# An antibody Fv against a DUF982 protein

Our target is a DUF982 domain-containing protein from Frigidibacter, possibly just one domain of it, and our binder is an antibody Fv. Every structure and binding effect here is a computed estimate that only experiments could confirm.

The target: MADWIKAVRLADDHGGRGILSVRGPVQAEVLMSSDRWPGVEGQKMSEARRLNLFAITGLVADEVARNAFVAAAREGGLRIIES

The starting design: VH: QVQLQESGPGLVKPSETLSLTCTVSGGSIIGRFGPLGWIRQPPGKGLEWIGSILYGGIIMYNPSLKSRVTISVDTSKNQFSLKMNSMTAADTAVYYCARVTIKLIEIGGTLRLEMKNYWGQGTLVTVSS VL: QSALTQPPSVSGAPGQRVAISCTGSSADNGAGYRFHWYQQLPRTAPKLLIYGNNKRASGVPDRFSGSQSGTSASLVITGLQPEDEADYFCQSLDEPEDALVFGTGTKVTVL

Predicted structure:
Amino acid sequence: MADWIKAVRLADDHGGRGILSVRGPVQAEVLMSSDRWPGVEGQKMSEARRLNLFAITGLVADEVARNAFVAAAREGGLRIIES
Amino acid sequence: QVQLQESGPGLVKPSETLSLTCTVSGGSIIGRFGPLGWIRQPPGKGLEWIGSILYGGIIMYNPSLKSRVTISVDTSKNQFSLKMNSMTAADTAVYYCARVTIKLIEIGGTLRLEMKNYWGQGTLVTVSS
Amino acid sequence: QSALTQPPSVSGAPGQRVAISCTGSSADNGAGYRFHWYQQLPRTAPKLLIYGNNKRASGVPDRFSGSQSGTSASLVITGLQPEDEADYFCQSLDEPEDALVFGTGTKVTVL
């Protein structure tokens, strides 16, 4: 399973939830397609879903998918926790 | 085990609509991480991607064909389909359906992804008056 | 500009090494985009040979290998066998067009 070297950690400051740790494109897609994903799908989320699939299937590097997921999370109003 | 089979007419008149169906056996068409696709190959020429169905209902189309192509899935019949409007002689080709599946495999206690691809045998579609 | 260019043909004697290039003309760098390779034996459907630049599909012999440098990819066949005589196609994502693109194809001839 291809995991990112550095997980993406997310906080939903308005949802009252804890920190989510996303370690790869499979987890990212599961999260983006879930009830927990905030907001309406925008341009960054659409791009992230496509690029994460292509990372899963081998046409895109894992870090390209990670960067797209980070952009989608910011578009959705989630805060990225740097560590 | 997993097999794909194209079905539909082998002869289509100019300006008519091509309708092809791919039936999947030996495995479910339902899968989050396995794209379904249509590819064609004119006789003696190379491969041209027509379009793919991705998870979540996302569909991608070849931009040069997008205006006249529709791809759909029927999970209850384990099938996916291609419709292509306004056929011309340039659309004469072998049409393939294809699928990629991704399976988790344990090797020595380590989980790995195994990617397998499956293609139908192809069906020749001739556009002729 | 989104075409993947391959040589039309390459040839080699049994046991020799052949290499097939696949070159993109896209403005996108090749650092984040990877290549698949397909083998198409005469009168058969294509089959996946190499994915993600350098991973062999199940059942593919280790004499097949792939690599990438920039926007160019290479498939190498060592120890060429008569059964390797086929057409070979690369594939990548054309991100500006949001499309999957096949290369022009290379016929490998075993002398």
């Amino acid at each position: 399973m291809a995991d990112w070297i550095k997980a993406v950690r997310l906080a939903d400051d308005h949802g009252g939830r804890g920190i989510l740790s996303v370690r790869g494109p499979v987890q990212a897609e599961v999260l983006m397609s879930s009830d927990r994903w905030p907001g309406v799908e925008g341009q960054k989320m659409s791009e992230a879903r496509r690029l994460n699939l292509f990372a899963i299937t081998g046409l895109v590097a894992d870090e390209v998918a990670r960067n797209a997921f980070v952009a989608a999370a910011r578009e959705g109003g989630l805060r990225i926790i740097e560590s | 085990q997993v097999q794909l089979q194209e079905s539909g007419p082998g002869l289509v008149k100019p300006s008519e609509t091509l309708s092809l169906t791919c039936t999947v056996s030996g495995g479910s068409i339902i899968g989050r991480f396995g794209p379904l696709g249509w590819i064609r190959q004119p006789p003696g020429k190379g491969l041209e991607w027509i379009g793919s169905i991705l998870y979540g209902g996302i569909i991608m189309y070849n931009p040069s064909l997008k205006s006249r192509v529709t791809i759909s899935v029927d999970t209850s019949k384990n099938q996916f389909s291609l419709k292509m409007n306004s056929m011309t002689a340039a659309d004469t080709a072998v049409y393939y359906c294809a699928r990629v599946t991704i399976k988790l495999i344990e090797i020595g206690g380590t989980l790995r992804l195994e990617m397998k691809n499956y293609w139908g045998q192809g069906t020749l579609v001739t556009v002729s008056s | 500009q989104s075409a993947l260019t391959q040589p039309p043909s390459v040839s080699g004697a049994p046991g020799q090494r052949v290499a097939i290039s696949c070159t993109g003309s896209s403005a996108d760098n090749g650092a984040g985009y990877r290549f698949h390779w397909y083998q198409q034996l005469p009168r058969t459907a294509p089959k996946l040979l190499i994915y993600g630049n350098n991973k062999r599909a199940s059942g593919v012999p280790d004499r097949f290998s792939g690599s990438q440098s920039g926007t160019s990819a290479s498939l190498v066949i060592t120890g060429l066998q008569p059964e390797d005589e086929a057409d070979y196609f690369c594939q990548s994502l054309d991100e500006p067009e949001d499309a999957l693109v096949f290369g022009t194809g290379t016929k490998v001839t075993v002398l």

Numbering runs sequentially along each chain, without an antibody scheme. Let's see how the design sits. Heavy-chain Phe33 rests on the target's Val26, Glu29 and Ile56, while CDR-H2 lies along target residues 49 to 54 and CDR-H3 reaches Met1, Ile56 and Thr57. CDR-L1 hydrogen-bonds to the target backbone between Thr57 and Ala61. CDR-L3 covers the target's Phe54 and forms a salt bridge with its Arg50.

We compare each mutant with the best design so far, the incumbent.

## The light chain and CDR-H2

We begin with tyrosine in place of both light-chain Phe35 and Gln91, and predicted binding is about unchanged. Both originals only graze the target's Leu59. Tyr91 now packs against it and Tyr35 brushes Gly58, but the extra contact brings no clear benefit, so we keep the incumbent.

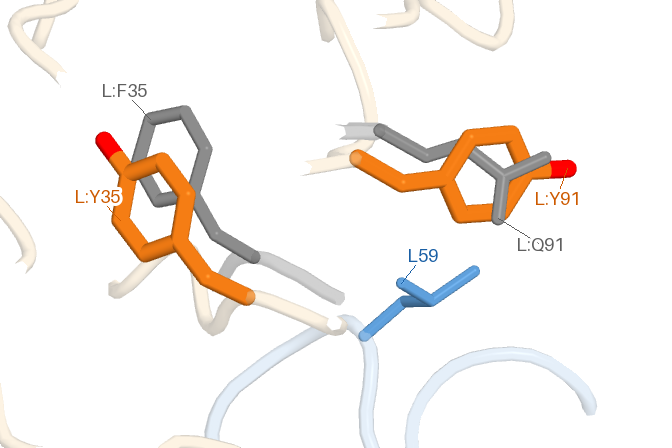
Tyrosines in place of light-chain Gln91 and Phe35 near target Leu59, with old side chains gray, new ones orange and target residues blue. Only one of the repeated predictions is pictured each time, with dashes for its possible hydrogen bonds; only those that persist from model to model count as bonds in the text.

Next comes aspartate in place of heavy-chain Gly56, with phenylalanine in place of light-chain Gly32. Honestly, the prediction looks like a step backward. Gly56 sits lightly against the target's Arg49, and Gly32 makes a backbone hydrogen bond with its Ala61. The mutant cannot be placed reliably. Either glycine might mark a tight spot, and we cannot separate the two changes.

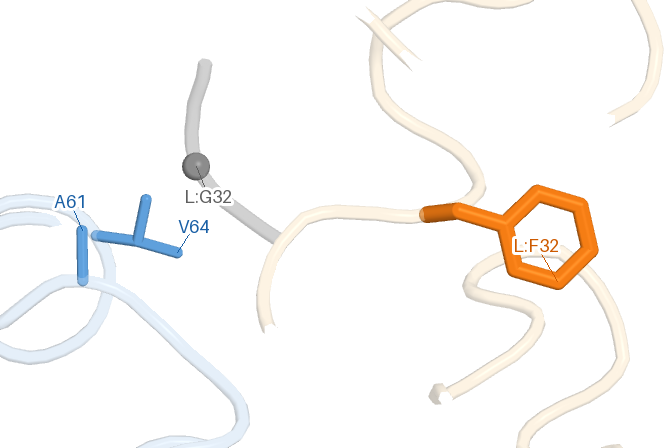
Phenylalanine in place of light-chain Gly32, laid onto the earlier pose beside target Ala61 and Val64.

With just alanine in place of light-chain Gly32, the modelled bond with the target is about as strong as the incumbent's. The backbone hydrogen bond to target Ala61 survives. A methyl group apparently fits without adding anything, so glycine stays.

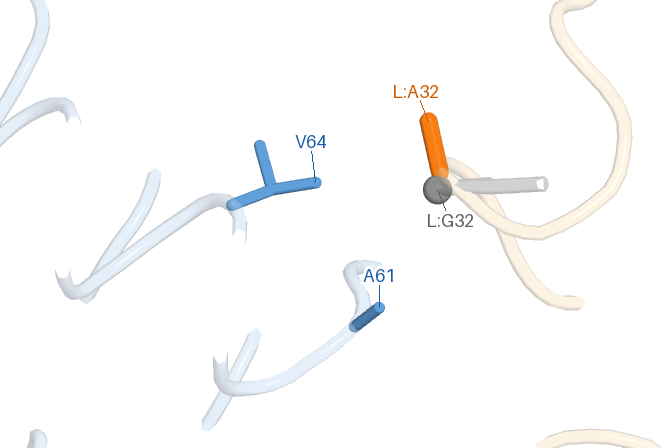
Alanine in place of light-chain Gly32, near target Ala61 and Val64.

Now take glutamine in place of heavy-chain Leu54 and arginine in place of heavy-chain Ile58: predicted binding improves. The old residues pack on the target's Leu53 and Arg49 respectively. The new ones only skim its Phe54, with Arg58 also near Arg50. Elsewhere, heavy-chain Leu113 gains target Val26, while light-chain Leu100 loses Phe54. These contacts don't explain the gain, and neither change can claim it alone. We carry both forward.

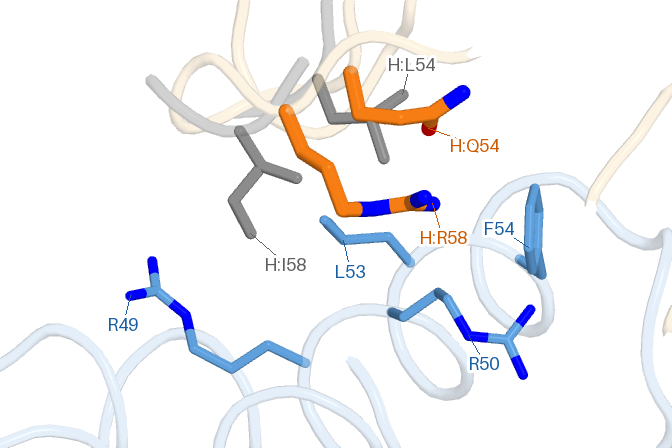
Arginine and glutamine in place of heavy-chain Ile58 and Leu54, with target Arg49, Arg50, Leu53 and Phe54.

## Around the target's Phe54, Thr57 and Leu59

What about asparagine in place of heavy-chain Met115? Honestly, this mutant is predicted to be a long step backward. Methionine packs against the target's Thr57, which asparagine hardly reaches. The position probably needs that longer, nonpolar side chain, and we keep it.

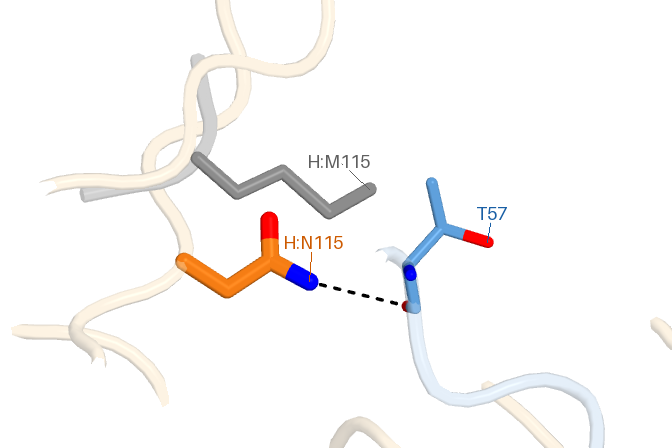
Asparagine in place of heavy-chain Met115, beside target Thr57.

With glutamine in place of light-chain Leu93, the computed bond is far weaker than the incumbent's. Leucine lies against the target's Phe54, whereas the mutant has no dependable pose. A polar amide is plausibly a poor cover for that aromatic ring, so leucine remains.

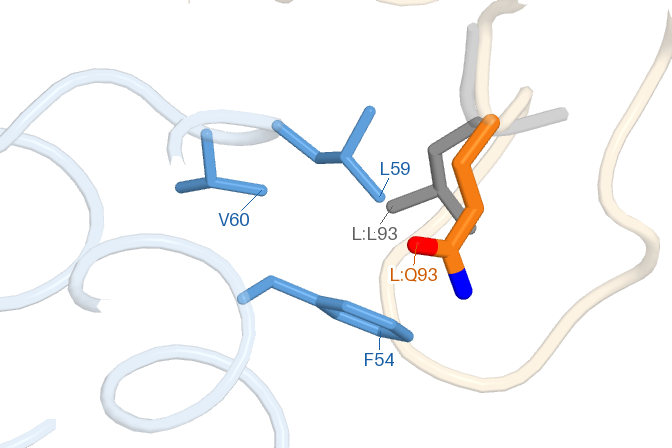
Glutamine in place of light-chain Leu93, laid onto the earlier pose with target Phe54, Leu59 and Val60.

For tyrosine in place of light-chain Arg34, the prediction is much weaker binding. Arginine makes a backbone hydrogen bond with the target's Leu59 and packs along Leu59, Val60 and Ala61. With tyrosine, the complex cannot be modelled confidently. Perhaps a rigid ring cannot follow this loop as a flexible chain does. Arginine stays.

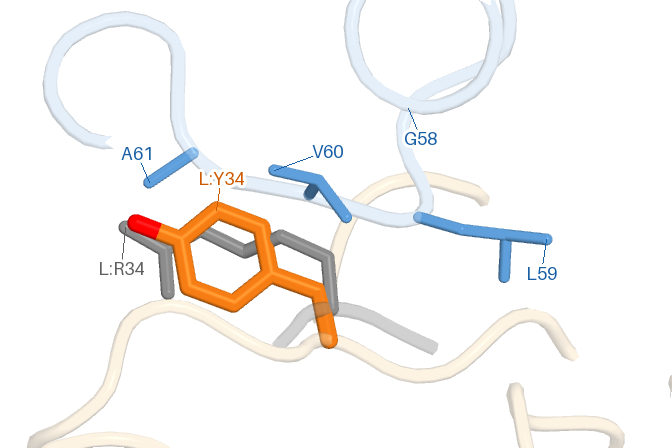
Tyrosine in place of light-chain Arg34, alongside target Gly58, Leu59, Val60 and Ala61.

Then we try leucine in place of light-chain Ser92, and frankly the prediction looks like a major setback. Serine just brushes the target's Leu59, and leucine makes no consistent contact. So little is lost directly that the contacts can't account for this, though extra bulk might disturb CDR-L3. We keep serine.

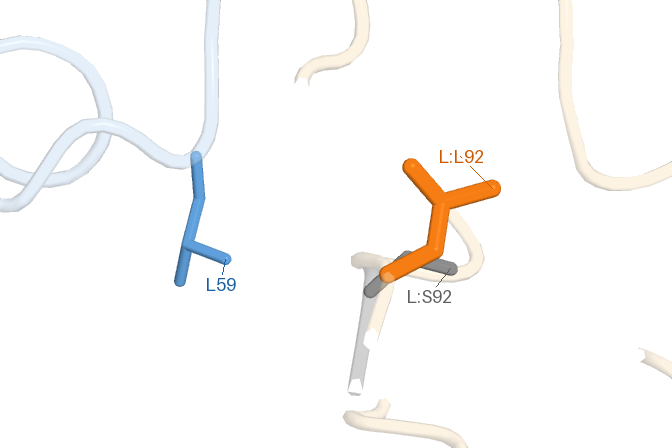
Leucine in place of light-chain Ser92, near target Leu59.

## CDR-H1

In the mutant with tyrosine in place of heavy-chain Pro35, the modelled bond is stronger than the incumbent's. Proline scarcely meets the target's Thr57. Tyrosine packs against it, and heavy-chain Ile102 now does too. The ring seems to fill spare room around the threonine, and this becomes our incumbent.

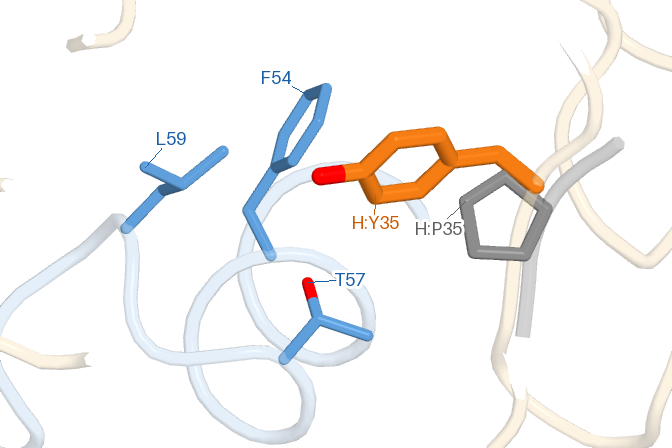
Tyrosine in place of heavy-chain Pro35, with target Phe54, Thr57 and Leu59.

Put isoleucine in place of heavy-chain Phe33, and predicted binding falls sharply. In the incumbent, the ring spans the target's Val26, Glu29, Val30, Leu53 and Ile56. Isoleucine holds only Ile56, although heavy-chain Leu113 picks up target Met1. Being hydrophobic is apparently not enough here, so phenylalanine stays.

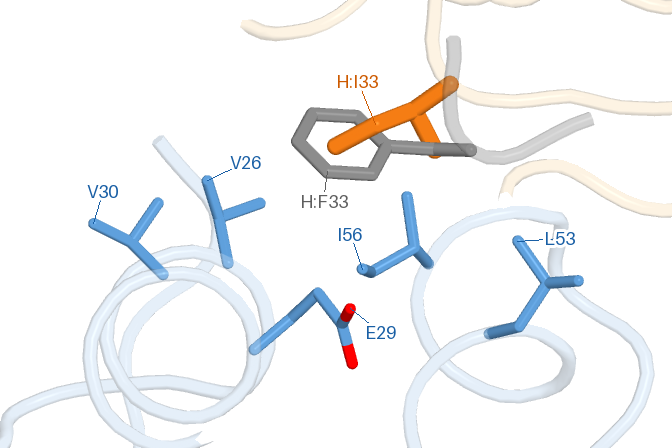
Isoleucine in place of heavy-chain Phe33, among target Val26, Glu29, Val30, Leu53 and Ile56.

Next door, glutamate in place of heavy-chain Gly34 honestly looks like a step backward in the prediction. Glycine grazes the target's Thr57, while glutamate finds no lasting partner. Heavy-chain Arg32 gains packing on target Val30 and a hydrogen bond to Ser33, yet that doesn't compensate. The loop may need glycine's small size or flexibility, and we leave it alone.

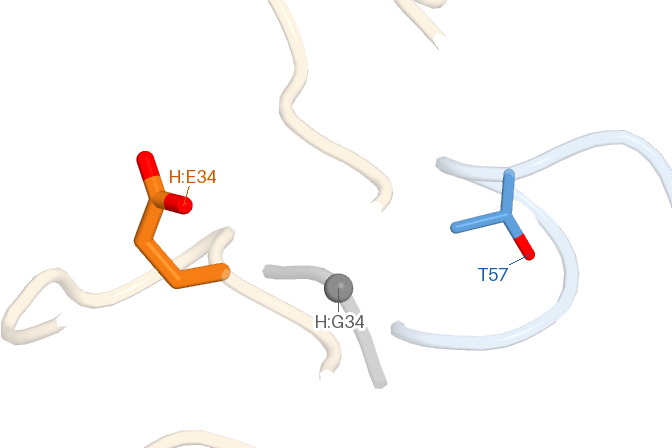
Glutamate in place of heavy-chain Gly34, near target Thr57.

## CDR-H3 and the other loops

With valine in place of heavy-chain Leu104, the computed bond is stronger than the incumbent's. Leu104 has by now lost steady contact with the target, and valine makes none either. But look along the loop: heavy-chain Leu111 gains a backbone hydrogen bond with target Ala2 and packs on Val26, while Leu113 also meets Ala2. The effect is probably indirect, through the way CDR-H3 settles. We carry valine forward.

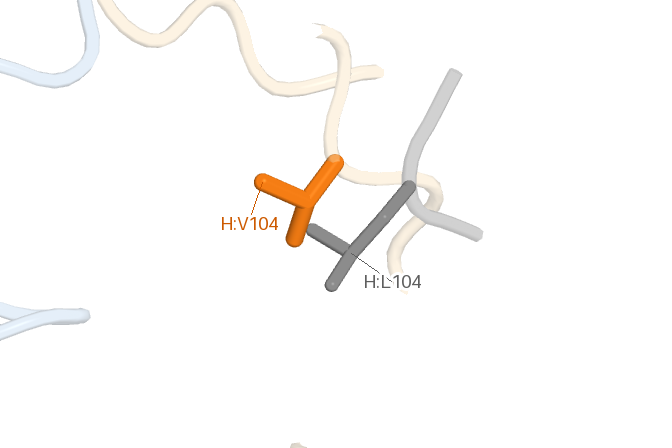
Valine in place of heavy-chain Leu104, with no target residue close enough to draw.

For proline in place of light-chain Ala31, the predicted verdict is little change. Both residues sit at the fringe of the target's Ala61. CDR-L1 seems to tolerate the more rigid residue without profiting, so the incumbent stands.

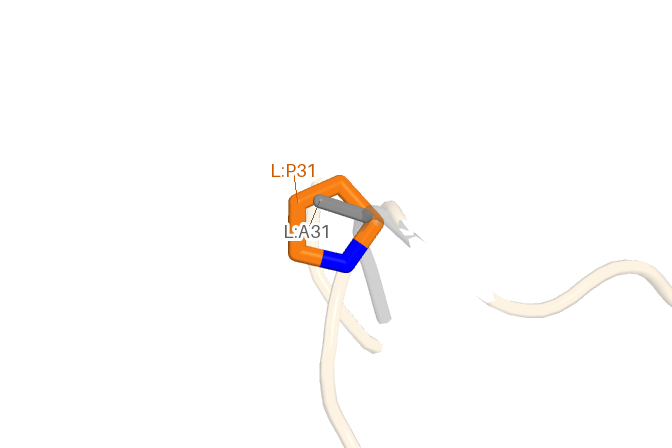
Proline in place of light-chain Ala31, with no target residue near enough to show.

We return to heavy-chain Phe33 and put valine in its place. Honestly, the model shows a big step backward. Like isoleucine, valine keeps the target's Ile56 but gives up Val26, Glu29 and Leu53. CDR-H3 also loses its hold on target Ala2 and Val26, and new packing on Met1, Phe54 and Thr57 doesn't make up for it. Both branched replacements suggest that the ring's breadth matters, and we retain it.

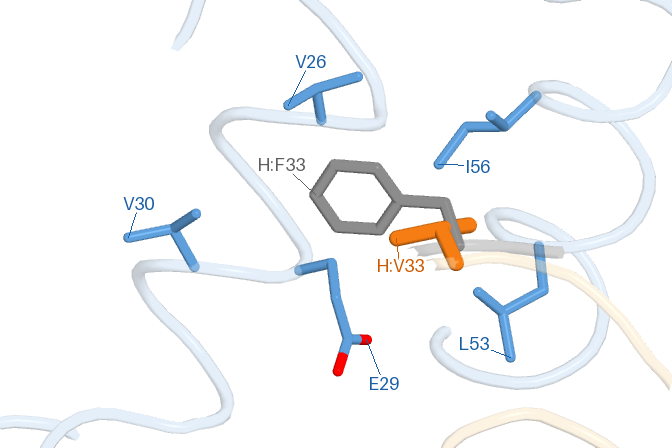
Valine in place of heavy-chain Phe33, among target Val26, Glu29, Val30, Leu53 and Ile56.

With tyrosine in place of heavy-chain Glu106, the predicted bond about matches the incumbent's. Neither residue steadily touches the target, which may be why trading a charge for a ring matters so little. Heavy-chain Leu111 adds packing on target Ala2, but we keep glutamate.

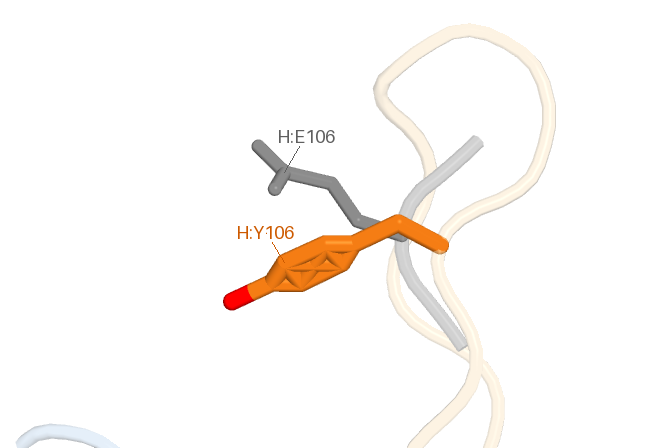
Tyrosine in place of heavy-chain Glu106, with no target residue within drawing range.

Now valine in place of heavy-chain Ile102: predicted binding holds level. Both pack on the target's Ile56 and Thr57, so isoleucine's extra carbon appears dispensable. The incumbent stays.

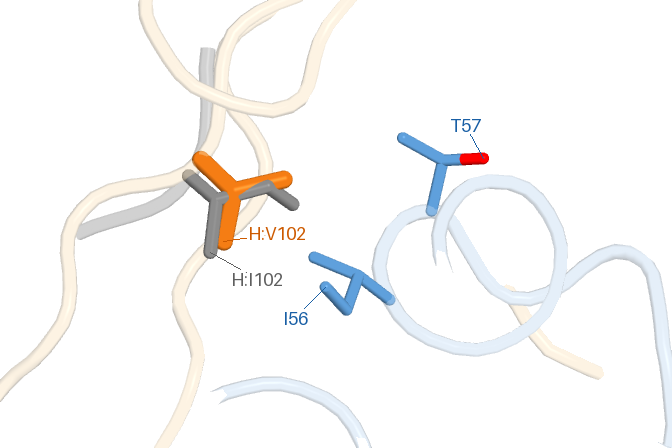
Valine in place of heavy-chain Ile102, against target Ile56 and Thr57.

Alanine in place of heavy-chain Leu113 honestly looks like a wash in the prediction. Leucine packs on the target's Ala2, Val26 and Ile56, while alanine only grazes Met1, Val26 and Ile56. Heavy-chain Leu111 loses its hydrogen bond to Ala2, and heavy-chain Gln54 loses the packing it has acquired on target Leu53. However, heavy-chain Val104 reaches target Val26 and Leu111 reaches Gln27, so the loop may compensate by repacking. We keep leucine.

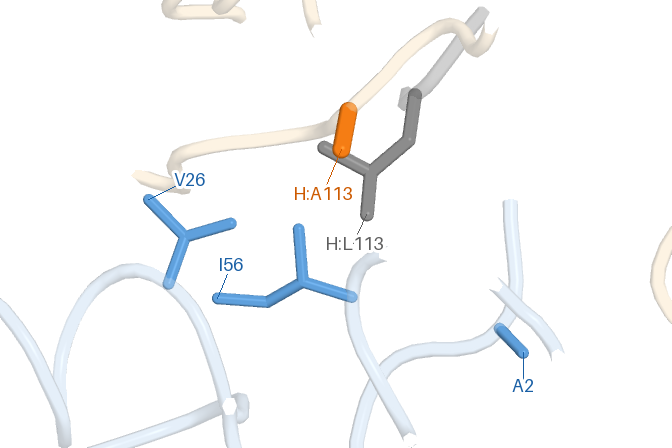
Alanine in place of heavy-chain Leu113, near target Ala2, Val26 and Ile56.

## The whole interface

The best design overall is the Val104 mutant, which also carries Tyr35, Gln54 and Arg58, all in the heavy chain. It is predicted to bind far better than the start, with moderate confidence in the modelled interface.

Its sequence: VH: QVQLQESGPGLVKPSETLSLTCTVSGGSIIGRFGYLGWIRQPPGKGLEWIGSIQYGGRIMYNPSLKSRVTISVDTSKNQFSLKMNSMTAADTAVYYCARVTIKVIEIGGTLRLEMKNYWGQGTLVTVSS VL: QSALTQPPSVSGAPGQRVAISCTGSSADNGAGYRFHWYQQLPRTAPKLLIYGNNKRASGVPDRFSGSQSGTSASLVITGLQPEDEADYFCQSLDEPEDALVFGTGTKVTVL

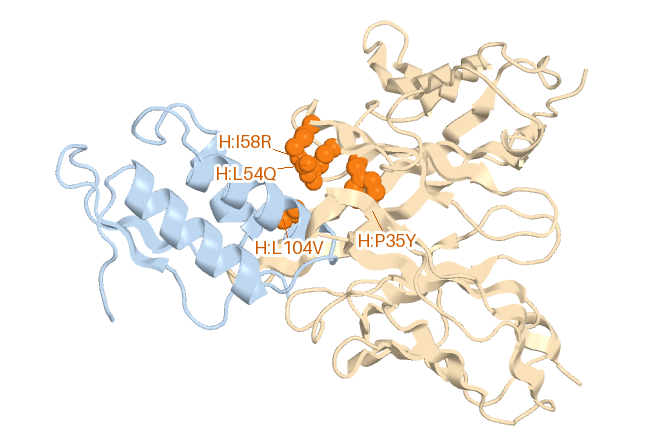
The final complex, with the target pale blue, the binder pale orange and side chains that differ from the start as orange spheres.

So what does this target want? The predictions favor a broad aromatic ring at heavy-chain 33, spanning the target's Val26, Glu29, Leu53 and Ile56. Around target Thr57, they favor heavy-chain Tyr35, the long nonpolar Met115, and isoleucine or valine at 102. The target's Phe54 suits hydrophobic cover from light-chain Leu93, and its loop at Leu59 to Ala61 suits light-chain Arg34 and backbone hydrogen bonds from CDR-L1. Light-chain Glu95 and Asp98 form salt bridges with target Arg50, though neither is tested here.

The predictions also favor heavy-chain Gln54 and Arg58 as a pair, and Val104, which seems to act indirectly. They argue against smaller branched residues at heavy-chain 33, polar amides at heavy-chain 115 or light-chain 93, and tyrosine at light-chain 34. And they favor keeping heavy-chain Gly34 and light-chain Ser92 small, even though both only brush the target.